Engineer: The target is a gamma-glutamylcyclotransferase AIG2-like domain-containing protein from Novosphingobium.

Target sequence: MNAPRRFFFYGTLLAGMETALTRRIHAHLRVLGPAQVRGRLVAICDPDGWYPALLPGEGRVIGMLYAARPSFTRATLGELDAYEGCSSRTHGAGEYRRAAIGARLDDGRCRAAQAYRYARPLPRGSLELPGGDFARWLVDTGASSFRQA

Starting binder: NSSEFTLSDEEIRELIKRFLETANKYVDRLANGEISEKEFFEIMKEELGIDSEKELYVFIKIMDIYIEFFDMGGYDYLSENPEMFFLMVKDAL

Analyst: All structures and binding effects here come from a model's predictions, with nothing measured.

Engineer: With the starting binder as the reference, what do E68D, L87N and D91Y do?

Analyst: They are predicted to weaken binding greatly. In the reference, binder Glu68 in helix 3 forms a salt bridge with target Arg6. In helix 5, Leu87 rests on target Cys110 and Asp91 pairs with target Arg111. The swaps could disturb all of these, but the design has no reliable pose to show which matters.

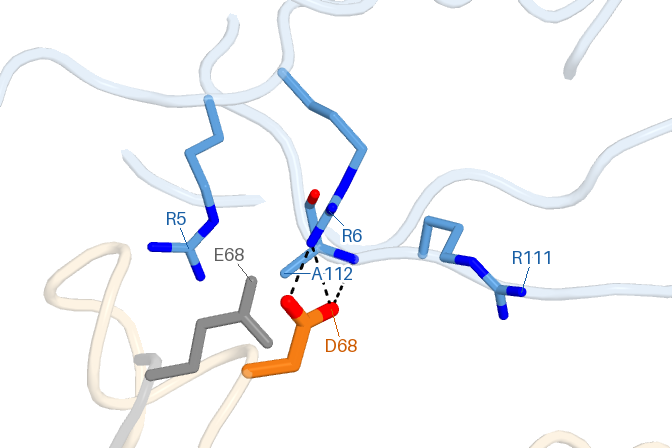
E68D near target Arg6 and Ala112, with the old side chain gray, the new one orange and target residues blue. Only one of the repeated predictions is pictured each time, with dashes for its possible hydrogen bonds; the text counts only contacts that most of the models share.

Engineer: What about D64N in helix 3 with D91S?

Analyst: Computed binding stays about level. Position 64 makes no lasting target contact either way. Ser91 gives up the salt bridge to target Arg111 but lies against Cys110 and hydrogen bonds to its backbone, perhaps an even trade. The reference stays.

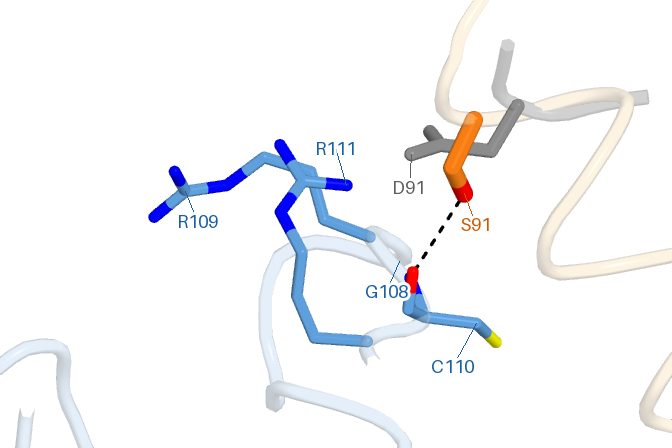
D91S beside target Cys110 and Arg111.

Engineer: And M63F in helix 3 with M88I in helix 5?

Analyst: Little change in binding is expected, so neither is kept. Position 63 stays off the interface. Binder Met88 touches target Cys110, and the branched isoleucine also reaches Arg111, without evident benefit here.

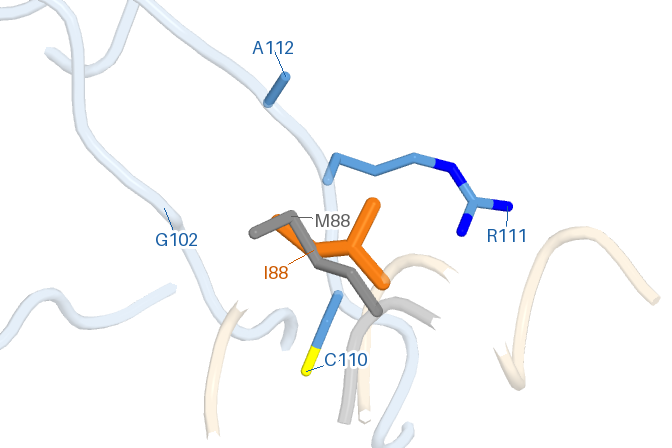
M88I beside target Cys110 and Arg111.

Engineer: How do E68G, F69M and L87K fare?

Analyst: Computed binding goes down sharply, and the binder's placement becomes uncertain. Its Phe69, in helix 3, normally covers target Ala100, Ile101 and Ala112, a nonpolar patch on the strands. This design removes that ring and the acid facing target Arg6, and puts lysine near several target arginines. Any of these could contribute.

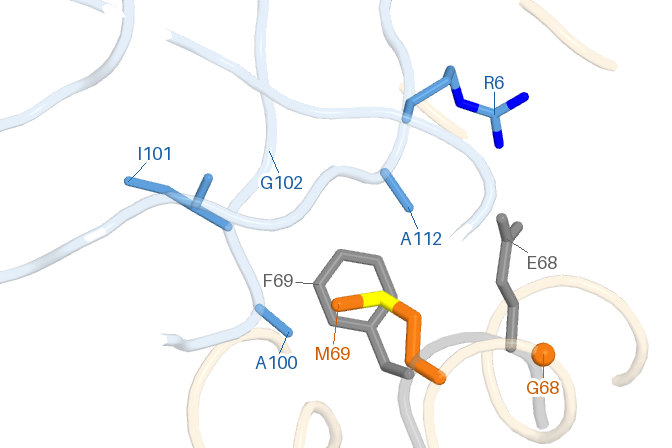
F69M and E68G overlaid on the reference pose, near target Arg6, Ile101 and Ala112.

Engineer: Suppose we combine F69L, M84F and M88D.

Analyst: That is expected to hurt badly. In the reference, binder Met84 in helix 5 lies on target Gly102 and Cys110. No dependable pose emerges, so I can only infer that phenylalanine may crowd that spot, Asp88 may bury a charge, or Leu69 may cover less than the ring does.

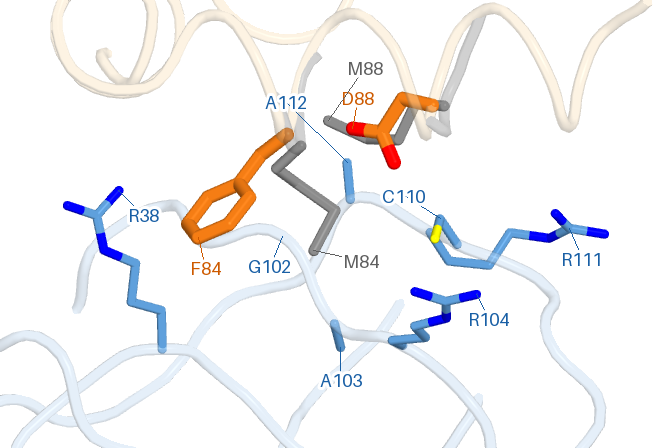
M84F and M88D on the reference pose, near target Gly102 and Cys110.

Engineer: What happens with Y77K and M88W?

Analyst: Predicted binding weakens severely. Binder Tyr77 in helix 4 lies across target Ile101 and Gly102 and hydrogen bonds to the Gly102 backbone. Lysine lacks that flat ring, and tryptophan may be too bulky at 88, though the new contacts cannot be resolved.

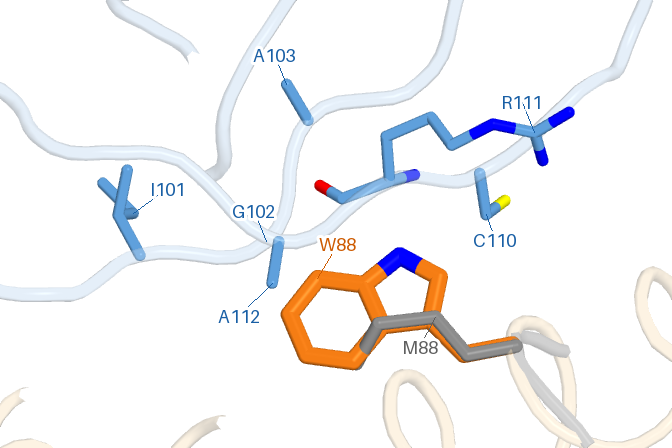
M88W on the reference pose, near target Cys110 and Arg111.

Engineer: And E68Q, Y77M and E80D?

Analyst: Computed binding falls a long way, with no trustworthy placement. Glutamine removes the charge facing target Arg6, and methionine lacks tyrosine's ring and hydroxyl. Binder Glu80 in helix 4 only grazes target Arg38, so its shortening seems a less likely cause.

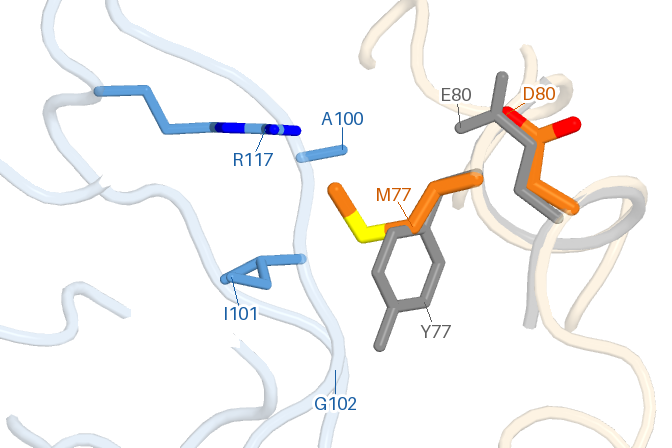
Y77M and E80D on the reference pose, with target Ile101, Gly102 and Arg117.

Engineer: What of D71W, L87Q and D91L?

Analyst: Together they are expected to hurt greatly. Binder Asp71 in helix 3 just brushes target Met1 and Asn2, and tryptophan adds considerable bulk there. Leu91 can neither pair with target Arg111 nor offer a side-chain hydrogen bond, while position 87 turns polar. Without a settled pose, the cause stays open.

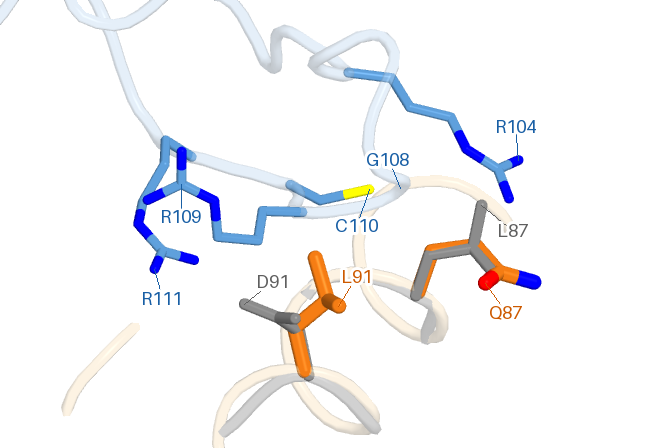
D91L and L87Q on the reference pose, near target Arg104, Cys110 and Arg111.

Engineer: How about M63F, E83D and L87E?

Analyst: They are predicted to weaken binding greatly. Binder Glu87 gains a salt bridge to target Arg104 in place of leucine's contact with Cys110, while positions 63 and 83 stay off the interface. An exposed ion pair may not repay the lost packing, although aspartate at 83 could also destabilize helix 5.

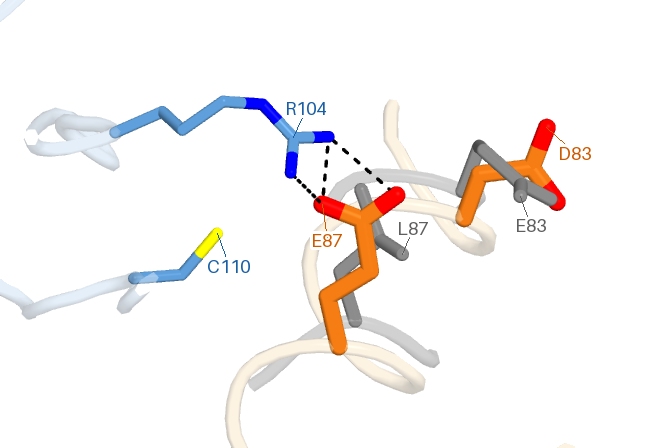
L87E and E83D with target Arg104 and Cys110.

Engineer: What do D51S, M88I and D91S give?

Analyst: Computed binding goes up, and this design becomes the reference. Binder Ile88 extends methionine's contact with target Cys110 to Arg111, and Ser91 exchanges the salt bridge for a hydrogen bond to the Cys110 backbone. Loop position 51 has no persistent contact. Both helix 5 swaps appear in earlier neutral designs, so the gain may come from their pairing, from D51S, or from all three.

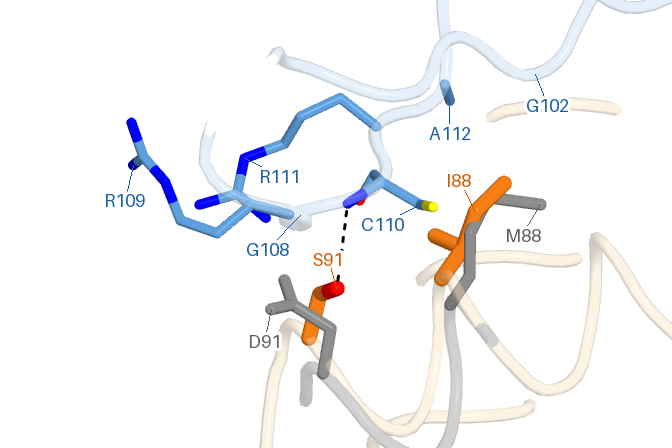
M88I and D91S beside target Arg109, Cys110 and Arg111.

Engineer: From there, what about E68N and I88V?

Analyst: Expected binding drops steeply, and the model cannot place the binder with confidence. Asparagine lacks the charge and reach that Glu68 brings to target Arg6 and Ala112. Valine offers less surface than isoleucine to target Cys110 and Arg111. Either loss could matter.

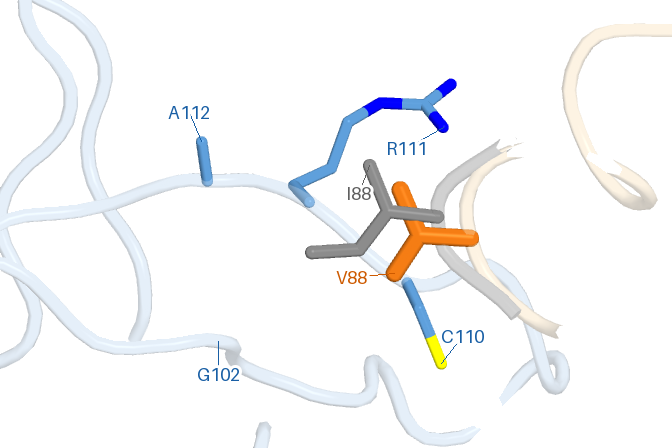
I88V on the reference pose, near target Cys110 and Arg111.

Engineer: And F69L, D71M and I88L?

Analyst: These are predicted to weaken binding severely. Binder positions 69 and 88 stay hydrophobic, and Asp71 only skims target Asn2, yet no clear pose survives. That suggests side-chain shape matters against these strands, though no swap is isolated.

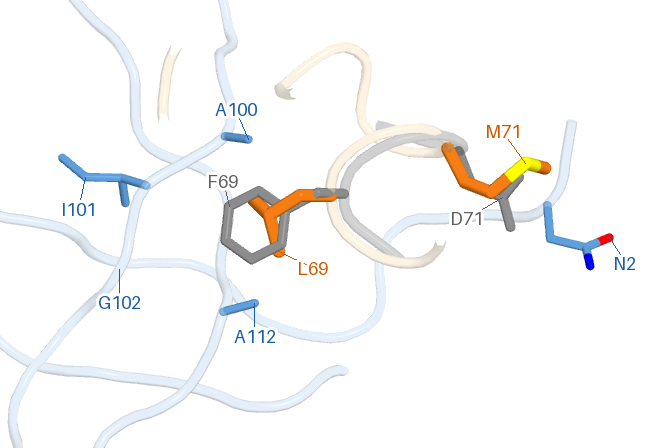
F69L and D71M with target Asn2, Ala100, Ile101 and Ala112.

Engineer: Where do E68D, F69N and N81H lead?

Analyst: Computed binding goes far down, leaving the pose unresolved. Aspartate keeps the charge but may fall short of target Arg6, and asparagine is a poor match for the nonpolar patch under Phe69. The binder's loop residue Asn81 has only a marginal contact with target Arg38 in this reference, making it a weaker suspect.

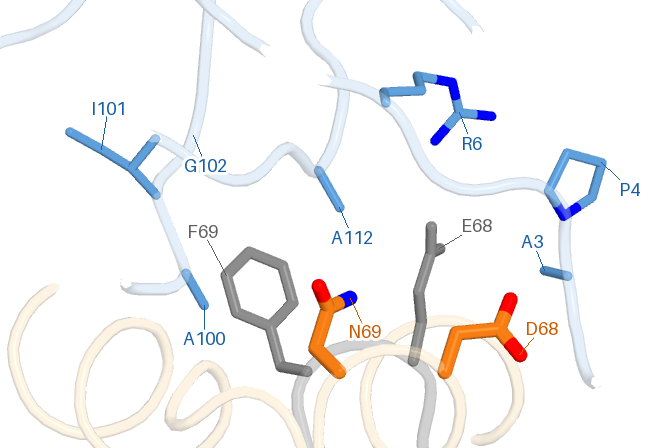
F69N and E68D on the reference pose, near target Arg6, Ile101 and Ala112.

Engineer: What about F69M, Y77F and I88V?

Analyst: The set is expected to hurt a great deal. Phe77 keeps the ring but loses the hydroxyl, the likely partner of the target's Gly102 backbone. The other swaps reshape nonpolar contacts, and there is no credible pose, so I cannot blame the hydroxyl alone.

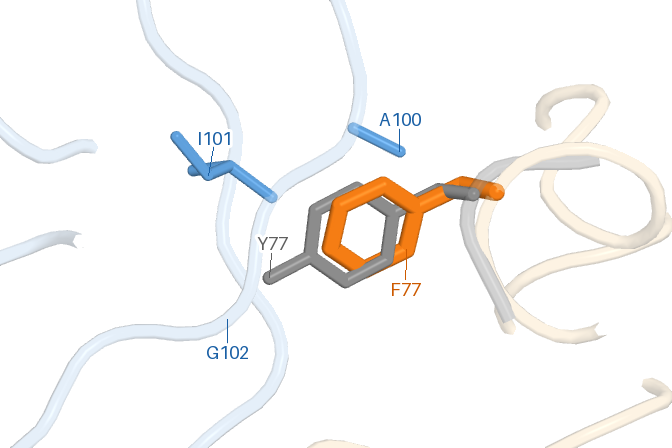
Y77F on the reference pose, beside target Ile101 and Gly102.

Engineer: And E55Q with I65V, both in helix 3?

Analyst: They are predicted to strengthen binding, and both join the reference. Neither position holds a target contact before or after, so the contacts do not explain the gain. Removing a charge and a methyl group might act through the binder's own fold.

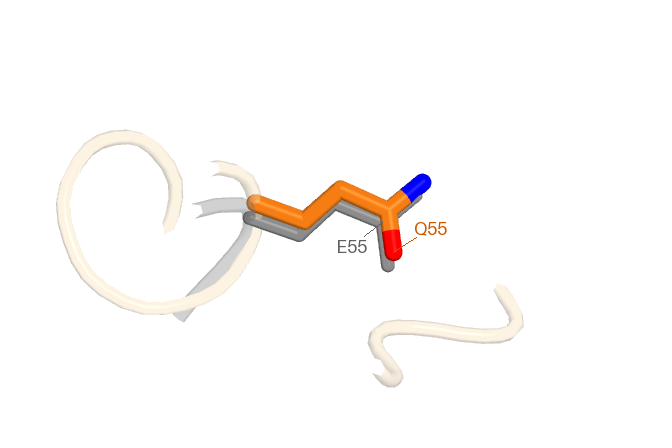
E55Q, with no target residue near enough to draw.

Engineer: How do E68L, F69Y and Y77H do?

Analyst: Computed binding goes down heavily, with no convincing placement. Leucine cannot form the salt bridge to target Arg6, tyrosine brings a hydroxyl to the nonpolar patch, and histidine may not reach target Gly102. Their effects cannot be separated.

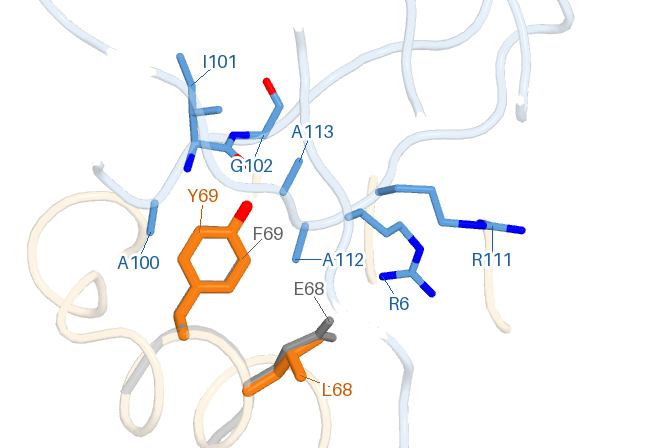
E68L and F69Y on the reference pose, near target Arg6, Ile101 and Ala112.

Engineer: What about T6S, S79Y and A92E?

Analyst: Predicted binding is essentially unchanged, so the reference stands. Binder positions 6, in a loop, and 79, in helix 4, make no stable target contact. Unlike alanine, Glu92 in helix 5 pairs with target Arg111, and Glu68 gains a salt bridge to target Arg5. Such pairs may barely offset the cost of shedding water.

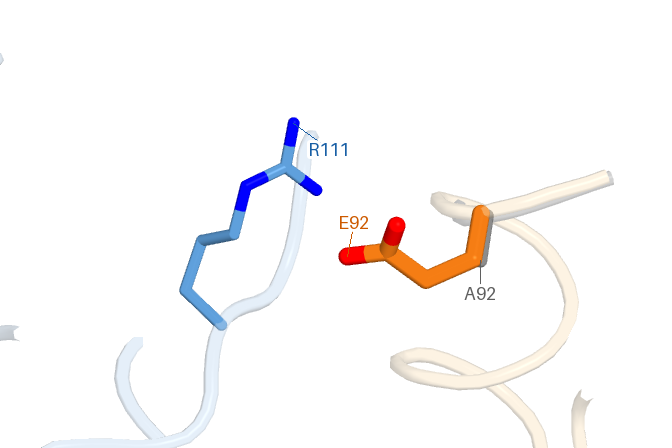
A92E beside target Arg111.

Engineer: And D76E with L87Q?

Analyst: They are expected neither to help nor to hurt appreciably, and are not kept. Position 76 in helix 4 stays off the interface, while Gln87 rests on target Cys110 as leucine does. A neutral polar residue thus seems tolerable here, which points toward D71W or D91L in the earlier L87Q design, although the reference differs.

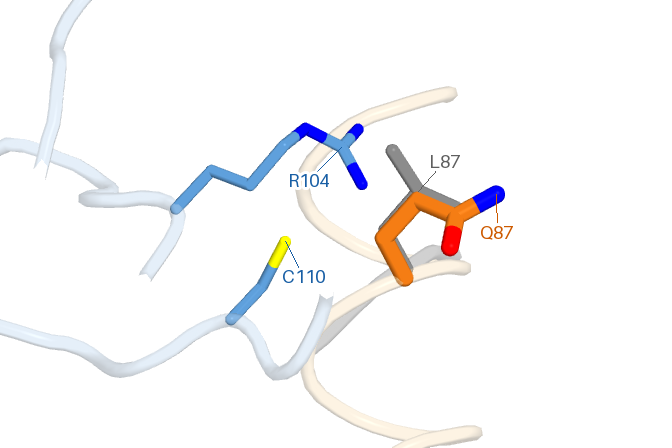
L87Q near target Arg104 and Cys110.

Engineer: Which design comes out best overall?

Analyst: The one carrying D51S, E55Q, I65V, M88I and D91S. Its interface is confidently modelled, and it is predicted to bind more strongly than the start.

Final binder: NSSEFTLSDEEIRELIKRFLETANKYVDRLANGEISEKEFFEIMKEELGISSEKQLYVFIKIMDVYIEFFDMGGYDYLSENPEMFFLIVKSAL

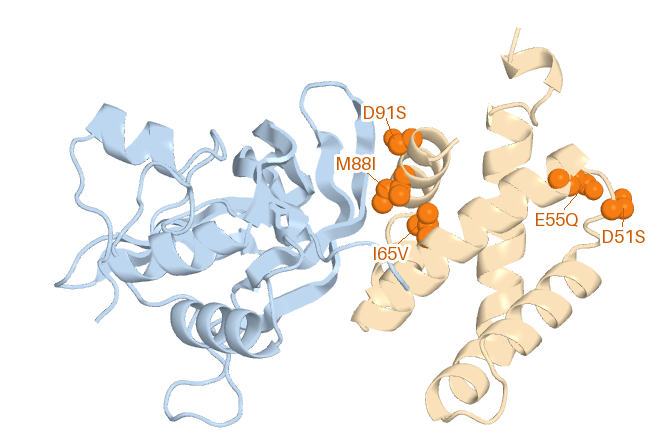
The final complex, with the target pale blue, the binder pale orange and side chains changed from the start as orange spheres.

Engineer: So what does this target want from a binder?

Analyst: The predictions favor close-fitting side chains over its strands, supported by backbone hydrogen bonds. That means a long acid, Glu68, for target Arg6; a nonpolar ring, Phe69, over target Ala100, Ile101 and Ala112; and a hydrogen-bonding ring, Tyr77, at target Gly102. Every design altering these loses much computed binding, though always with several swaps at once. Binder Met72 on target Ala100 and Gln114, Asn81 at target Arg38, and Met84 on target Gly102 and Cys110 also sit in the interface, with little or no evidence on alternatives.

Around target Cys110, the predictions favor Ile88 and a small, polar Ser91, in the company of D51S, with leucine or glutamine at 87. They argue against trading that packing for charge, assuming similar hydrophobic residues are interchangeable, or counting on extra salt bridges to the target's arginines.